Side-chain swaps in a minibinder against a VTC domain-containing protein

A tyrosine flanked by valine and lysine sits at the centre of the binding site on the target, a VTC domain-containing protein from Bacillota. An 87-residue minibinder lays its helix over this ring, pairs its fourth strand with the tyrosine's strand, and runs its third strand along the target's N-terminal segment. All structures and binding effects described here are computed predictions, not experimental findings.

Target sequence: METIFKRYEKKYILTSFQYIQLKNTLKGRIVQDEFGQYIVRNLYYDTHDYALIRHSLSHPTFKEKLRLRKYENYPYQFIELKKKFEGVVYKRRMLVQDPDFQIKEEINHFIQTTAAAPKVALSYDREAFVCAKDRDLRITFDRNVRFQTQFLDFLPHDNERFLFDEPRIIMEIKTKDAIPYWLAGTLSDLDIFPCSCSKYGMIYENFLQKEDVCSTVY

Starting binder: GLEERFRRAARVFLAFAKRVAADAGEFSSASYELYRDEDGRSRVRFRLENDAVIFYAYGLITSNGNTGDIEVDILRVVRIDKADLRR

Each mutant is compared with the parent sequence, the best design up to that point.

The first mutant is Arg8Met/Phe55Tyr. In the binder's helix, Arg8 hydrogen-bonds to the backbone of target Glu86 and rests on Val88, while Phe55, in the third strand, meets target Gln102. The pair is expected to weaken binding greatly. No reliable bound arrangement emerges; methionine cannot make arginine's hydrogen bond, but either swap could be responsible.

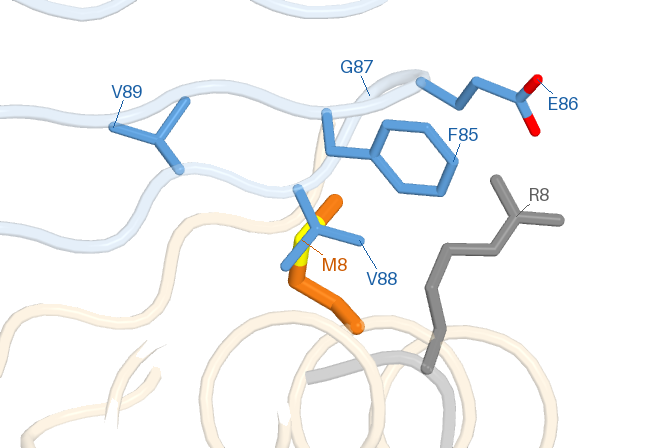
Arg8Met overlaid on the earlier pose near target Glu86 and Val88, with the old side chain gray, the new one orange and target residues blue. Here and below, any dashes link polar atoms that lie close in one sampled model; a bond that most other predictions lack is treated as absent in the text.

Ile70Val/Glu71Lys alters the fourth strand, where Ile70 pairs with the backbone of target Gly87 and Val89, and Glu71 forms a salt bridge with target Lys91. This mutant should bind far less avidly than the parent sequence. Its placement is uncertain, though repulsion between the two lysines may contribute.

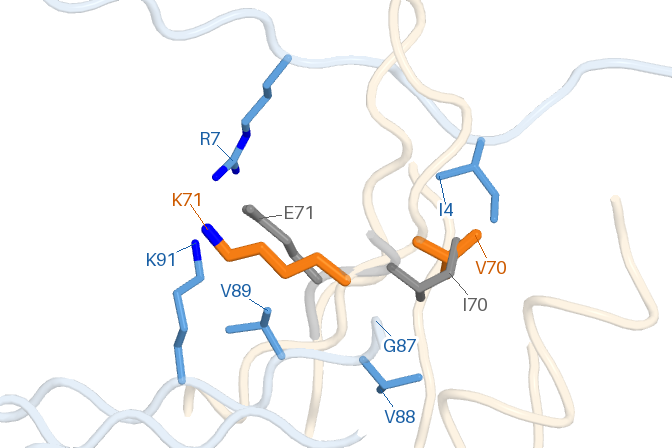
Ile70Val/Glu71Lys overlaid on the earlier pose beside target Gly87, Val89 and Lys91.

Arg19Asp replaces a helix residue that touches target His109 and lies near the similarly charged Lys83. Set against the parent sequence, the mutant is predicted to bind more tightly. Asp19 forms a salt bridge with Lys83 and a hydrogen bond to His109, probably turning repulsion into attraction. The swap is kept.

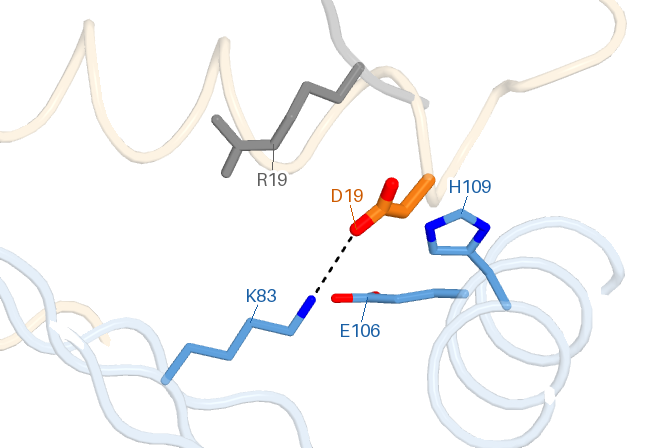
Arg19Asp near target Lys83, Glu106 and His109, with the old binder overlaid on the new pose.

Gly65Leu/Asn66Leu changes two loop residues that hydrogen-bond to the target backbone, at Arg7 and Glu9 respectively. The modelled interface is plausibly less stable. The new contacts cannot be assigned, but leucine lacks both glycine's backbone freedom and asparagine's polar amide, and either loss could matter.

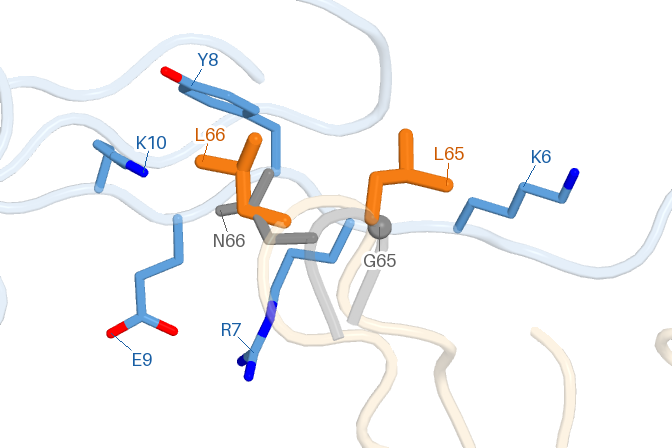
Gly65Leu/Asn66Leu alongside target residues Lys6 to Lys10.

Val72Gln falls in the fourth strand, where the valine shares backbone hydrogen bonds with target Val89 and Lys91. The swap is expected to weaken binding sharply. No dependable complex is obtained. Valine favors strand geometry, and a flexible, polar replacement may unsettle the pairing.

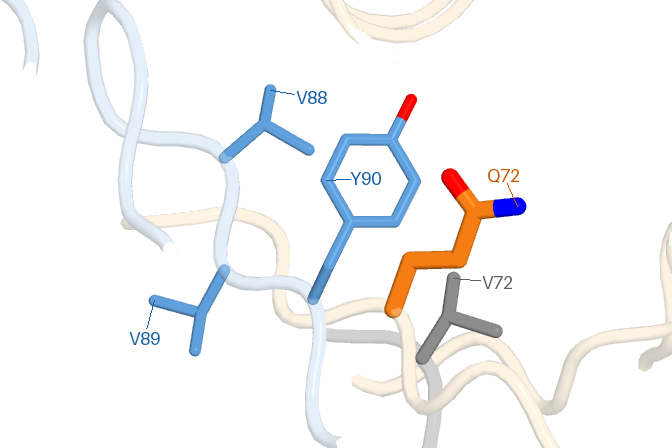
Val72Gln beside target Val88, Val89 and Tyr90.

Phe16Tyr/Gly40Met/Thr62Asp/Leu75Gln spans the helix and three strands. Binder Phe16 lies against target Phe62, Lys83 and Tyr90, Gly40 grazes target Phe5, Thr62 meets target Arg7, and Leu75 has no consistent partner. The mutant should bind much less avidly than the parent sequence. With no trustworthy structure and simultaneous changes, the cause remains open.

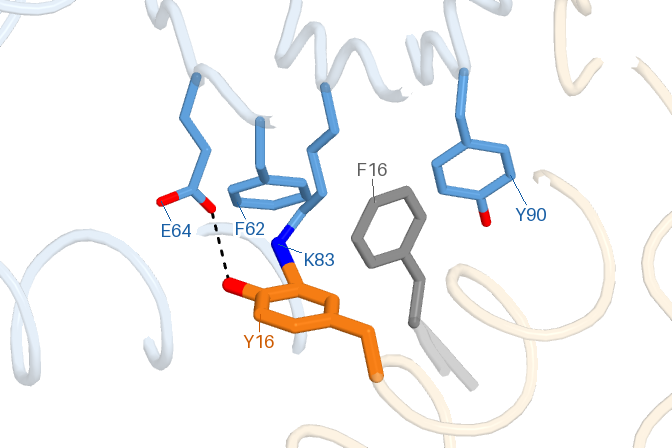
Phe16Tyr among target Phe62, Glu64, Lys83 and Tyr90.

Ile74Val shortens a fourth-strand residue that contacts target Tyr90 and Arg92 and pairs with the backbone of Lys91. Compared with the parent sequence, the mutant is computed to bind more tightly, and it is carried forward. Valine makes the same contacts, so these do not explain the gain.

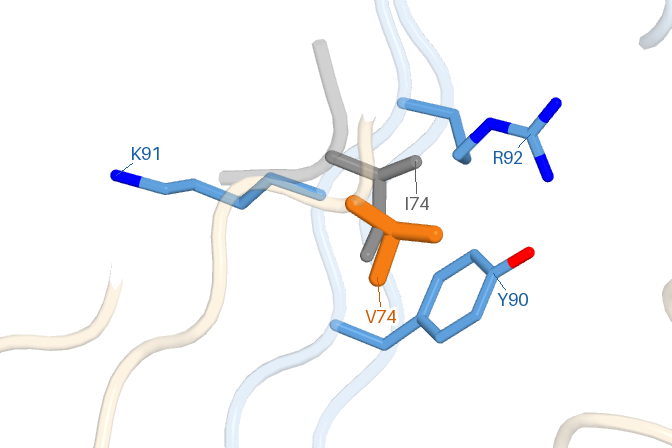
Ile74Val next to target Tyr90, Lys91 and Arg92.

Asn66Arg replaces the loop asparagine bonded to the backbone of target Glu9. The predicted interface is much less stable. Arg66 loses that bond and only brushes target Tyr8, and the binder shifts. A long, positive side chain probably fits poorly so near target Lys10.

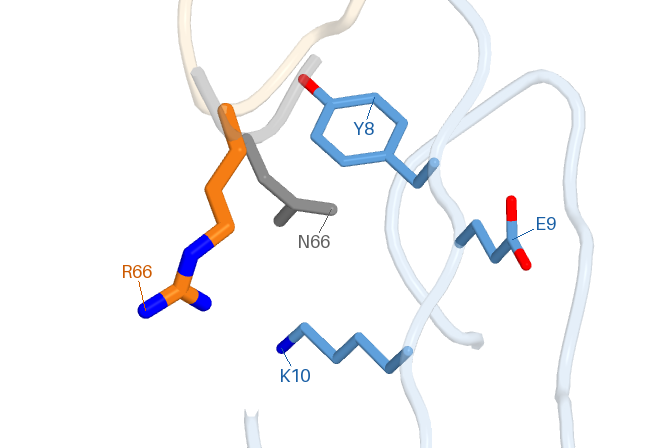
Asn66Arg with target Tyr8, Glu9 and Lys10.

Phe13Ala/Asp23Phe removes one ring from the helix and adds another. Binder Phe13 contacts target Lys83, Lys84, Phe85, Val88 and Tyr90, whereas Asp23 has no lasting contact. The pair is expected to improve binding greatly. The binder repositions: Phe23 lies against target Gln102, Glu105, Glu106 and His109, Ala13 scarcely reaches the target, Phe16 gains target Lys84 and Phe85, and Ala17 meets target Tyr90. Less bulk at position 13 may let the helix settle while the new ring covers the target's helix, although neither effect is isolated. Both swaps are kept.

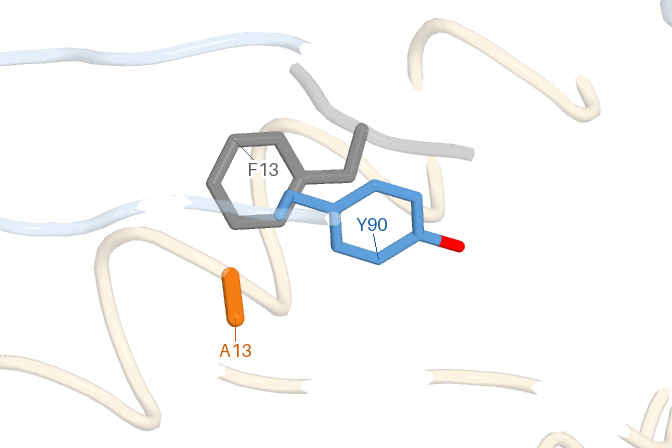
Phe13Ala near target Tyr90, with the old binder overlaid on the new pose.

Phe16Asn replaces the helix ring now surrounded by target Phe62, Lys83, Lys84, Phe85 and Tyr90. This binder should hold the target less avidly than the parent sequence. Asn16 retains only Lys83 and Tyr90, suggesting that a small amide cannot fill this patch of rings and lysine stems.

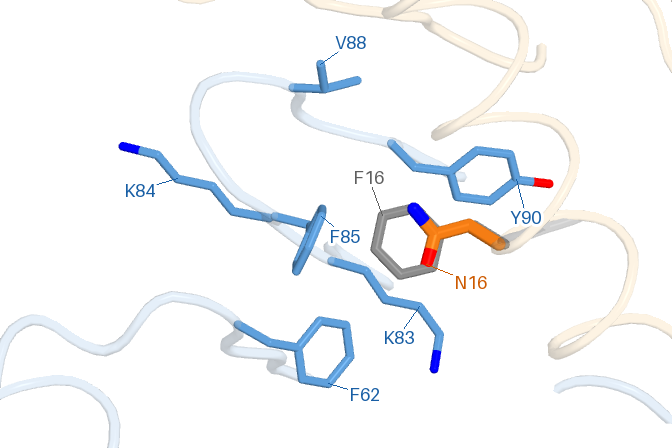
Phe16Asn among target Phe62, Lys83, Phe85 and Tyr90.

In Thr62Leu/Asn66Lys, the original threonine skims target Ile4, Phe5 and Arg7, while the asparagine contacts target Tyr8 and Lys10 and bonds to the Glu9 backbone. Relative to the parent sequence, predicted binding is far weaker. The mutant cannot be placed reliably. Positive charge near Lys10 would echo Asn66Arg, but Leu62 may also contribute.

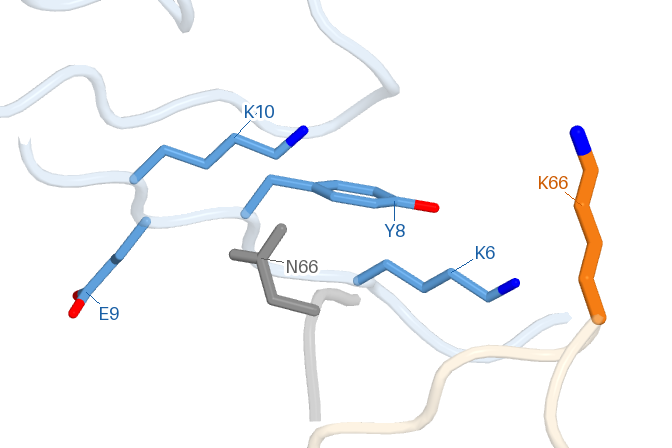
Asn66Lys overlaid on the earlier pose near target Tyr8, Glu9 and Lys10.

Ala17Leu/Asn66Asp/Asp73Glu/Val74Ile changes the same asparagine along with Ala17, on target Tyr90; Asp73, on target Lys91; and Val74, on target Tyr90 and Arg92. The modelled interface is plausibly as stable as before, and the parent sequence stands. Asp66 adds a salt bridge to target Lys10, Leu17 hardly touches Tyr90, and the strand residues keep their partners. Gains and losses may cancel.

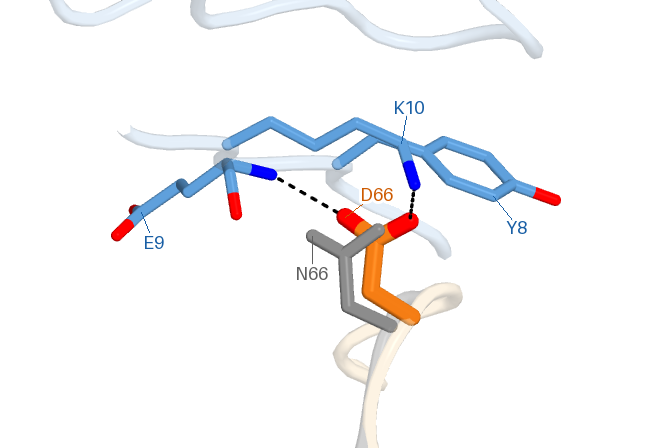
Asn66Asp beside target Tyr8, Glu9 and Lys10.

Ser63Trp enlarges a third-strand residue that touches target Ile4 and pairs with the backbone of Phe5 and Arg7. It is expected to leave binding about as it is, and is not retained. Tryptophan trades Ile4 for target Lys6 but preserves the backbone bonds, which probably matter more here.

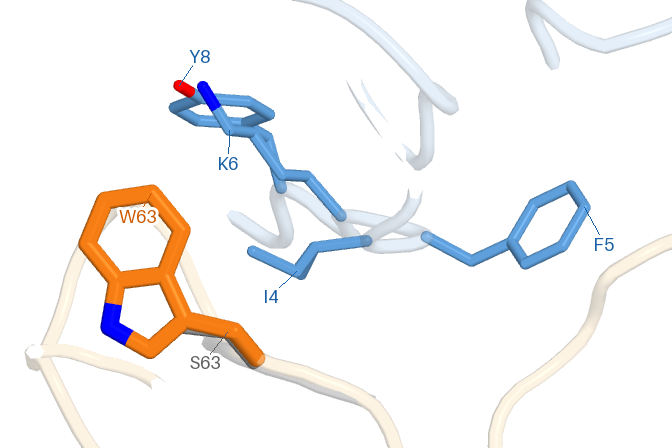
Ser63Trp with target Ile4, Phe5, Lys6 and Tyr8.

Asp19Glu lengthens the helix acid paired with target Lys83. The mutant should bind about as avidly as the parent sequence. The salt bridge survives, though Glu19 approaches the negatively charged target Glu64. Either acid appears to serve, and Asp19 stays.

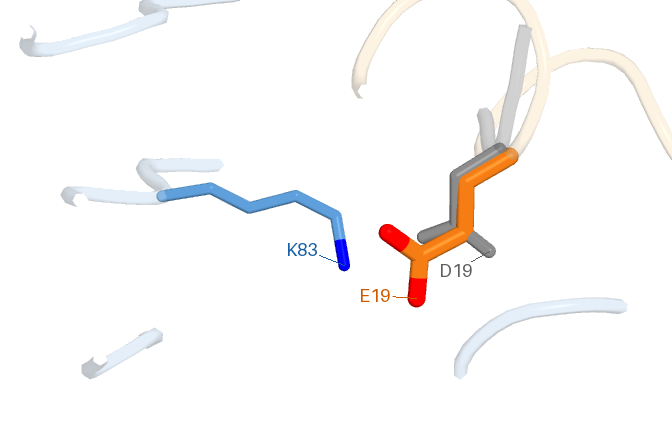
Asp19Glu beside target Lys83.

Ser63Glu/Asn66Asp/Val74Ile/Val77Gln involves both pairing strands and the loop between them. Ser63 and Asn66 lie along the target's N-terminal segment, Val74 contacts target Tyr90 and Arg92, and Val77 meets target Arg92 and Gln102. Against the parent sequence, the mutant is predicted to bind more tightly. Glu63 adds contact with target Lys6, Asp66 forms a salt bridge with target Lys10, Gln77 hydrogen-bonds to Arg92, and Ile74 keeps valine's partners. Better matching of these basic residues may explain the gain, but no single swap can be credited. All are kept.

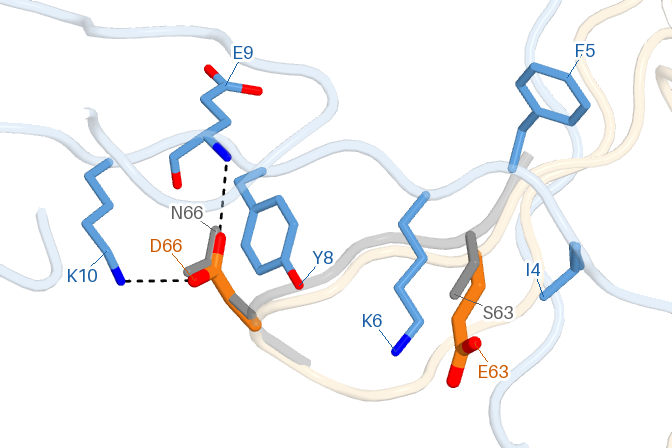
Ser63Glu/Asn66Asp along the target segment that includes Ile4, Lys6, Tyr8 and Lys10.

This mutant is the best design overall and is predicted to bind far better than the starting binder. It carries Phe13Ala/Arg19Asp/Asp23Phe/Ser63Glu/Asn66Asp/Val77Gln, with position 74 back at isoleucine.

Final binder: GLEERFRRAARVALAFAKDVAAFAGEFSSASYELYRDEDGRSRVRFRLENDAVIFYAYGLITENGDTGDIEVDILRQVRIDKADLRR

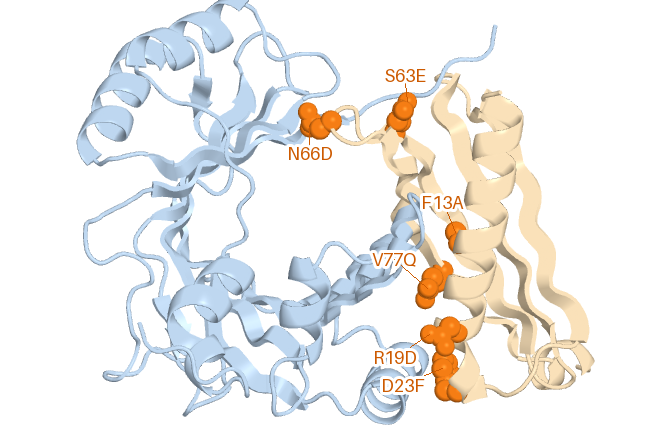
The whole final complex, with the target pale blue, the binder pale orange and side chains that differ from the start as orange spheres.

The predictions favor a binder that pairs backbones with the target in two places: positions 63 and 65 with target Phe5 and Arg7, and positions 70, 72 and 74 with target Gly87, Val89 and Lys91. Position 63 accepts varied side chains, 72 prefers valine to glutamine, and 74 takes valine or isoleucine, with valine ahead when compared alone. On the helix, they favor phenylalanine at 16, an acid at 19 facing target Lys83, and alanine at 13 together with phenylalanine at 23. Asparagine or aspartate suits 66, and glutamine at 77 belongs to the best combination. They argue against positive charge at 19 or 66, a small polar residue at 16 and, less certainly, reversing the charge at 71 opposite target Lys91.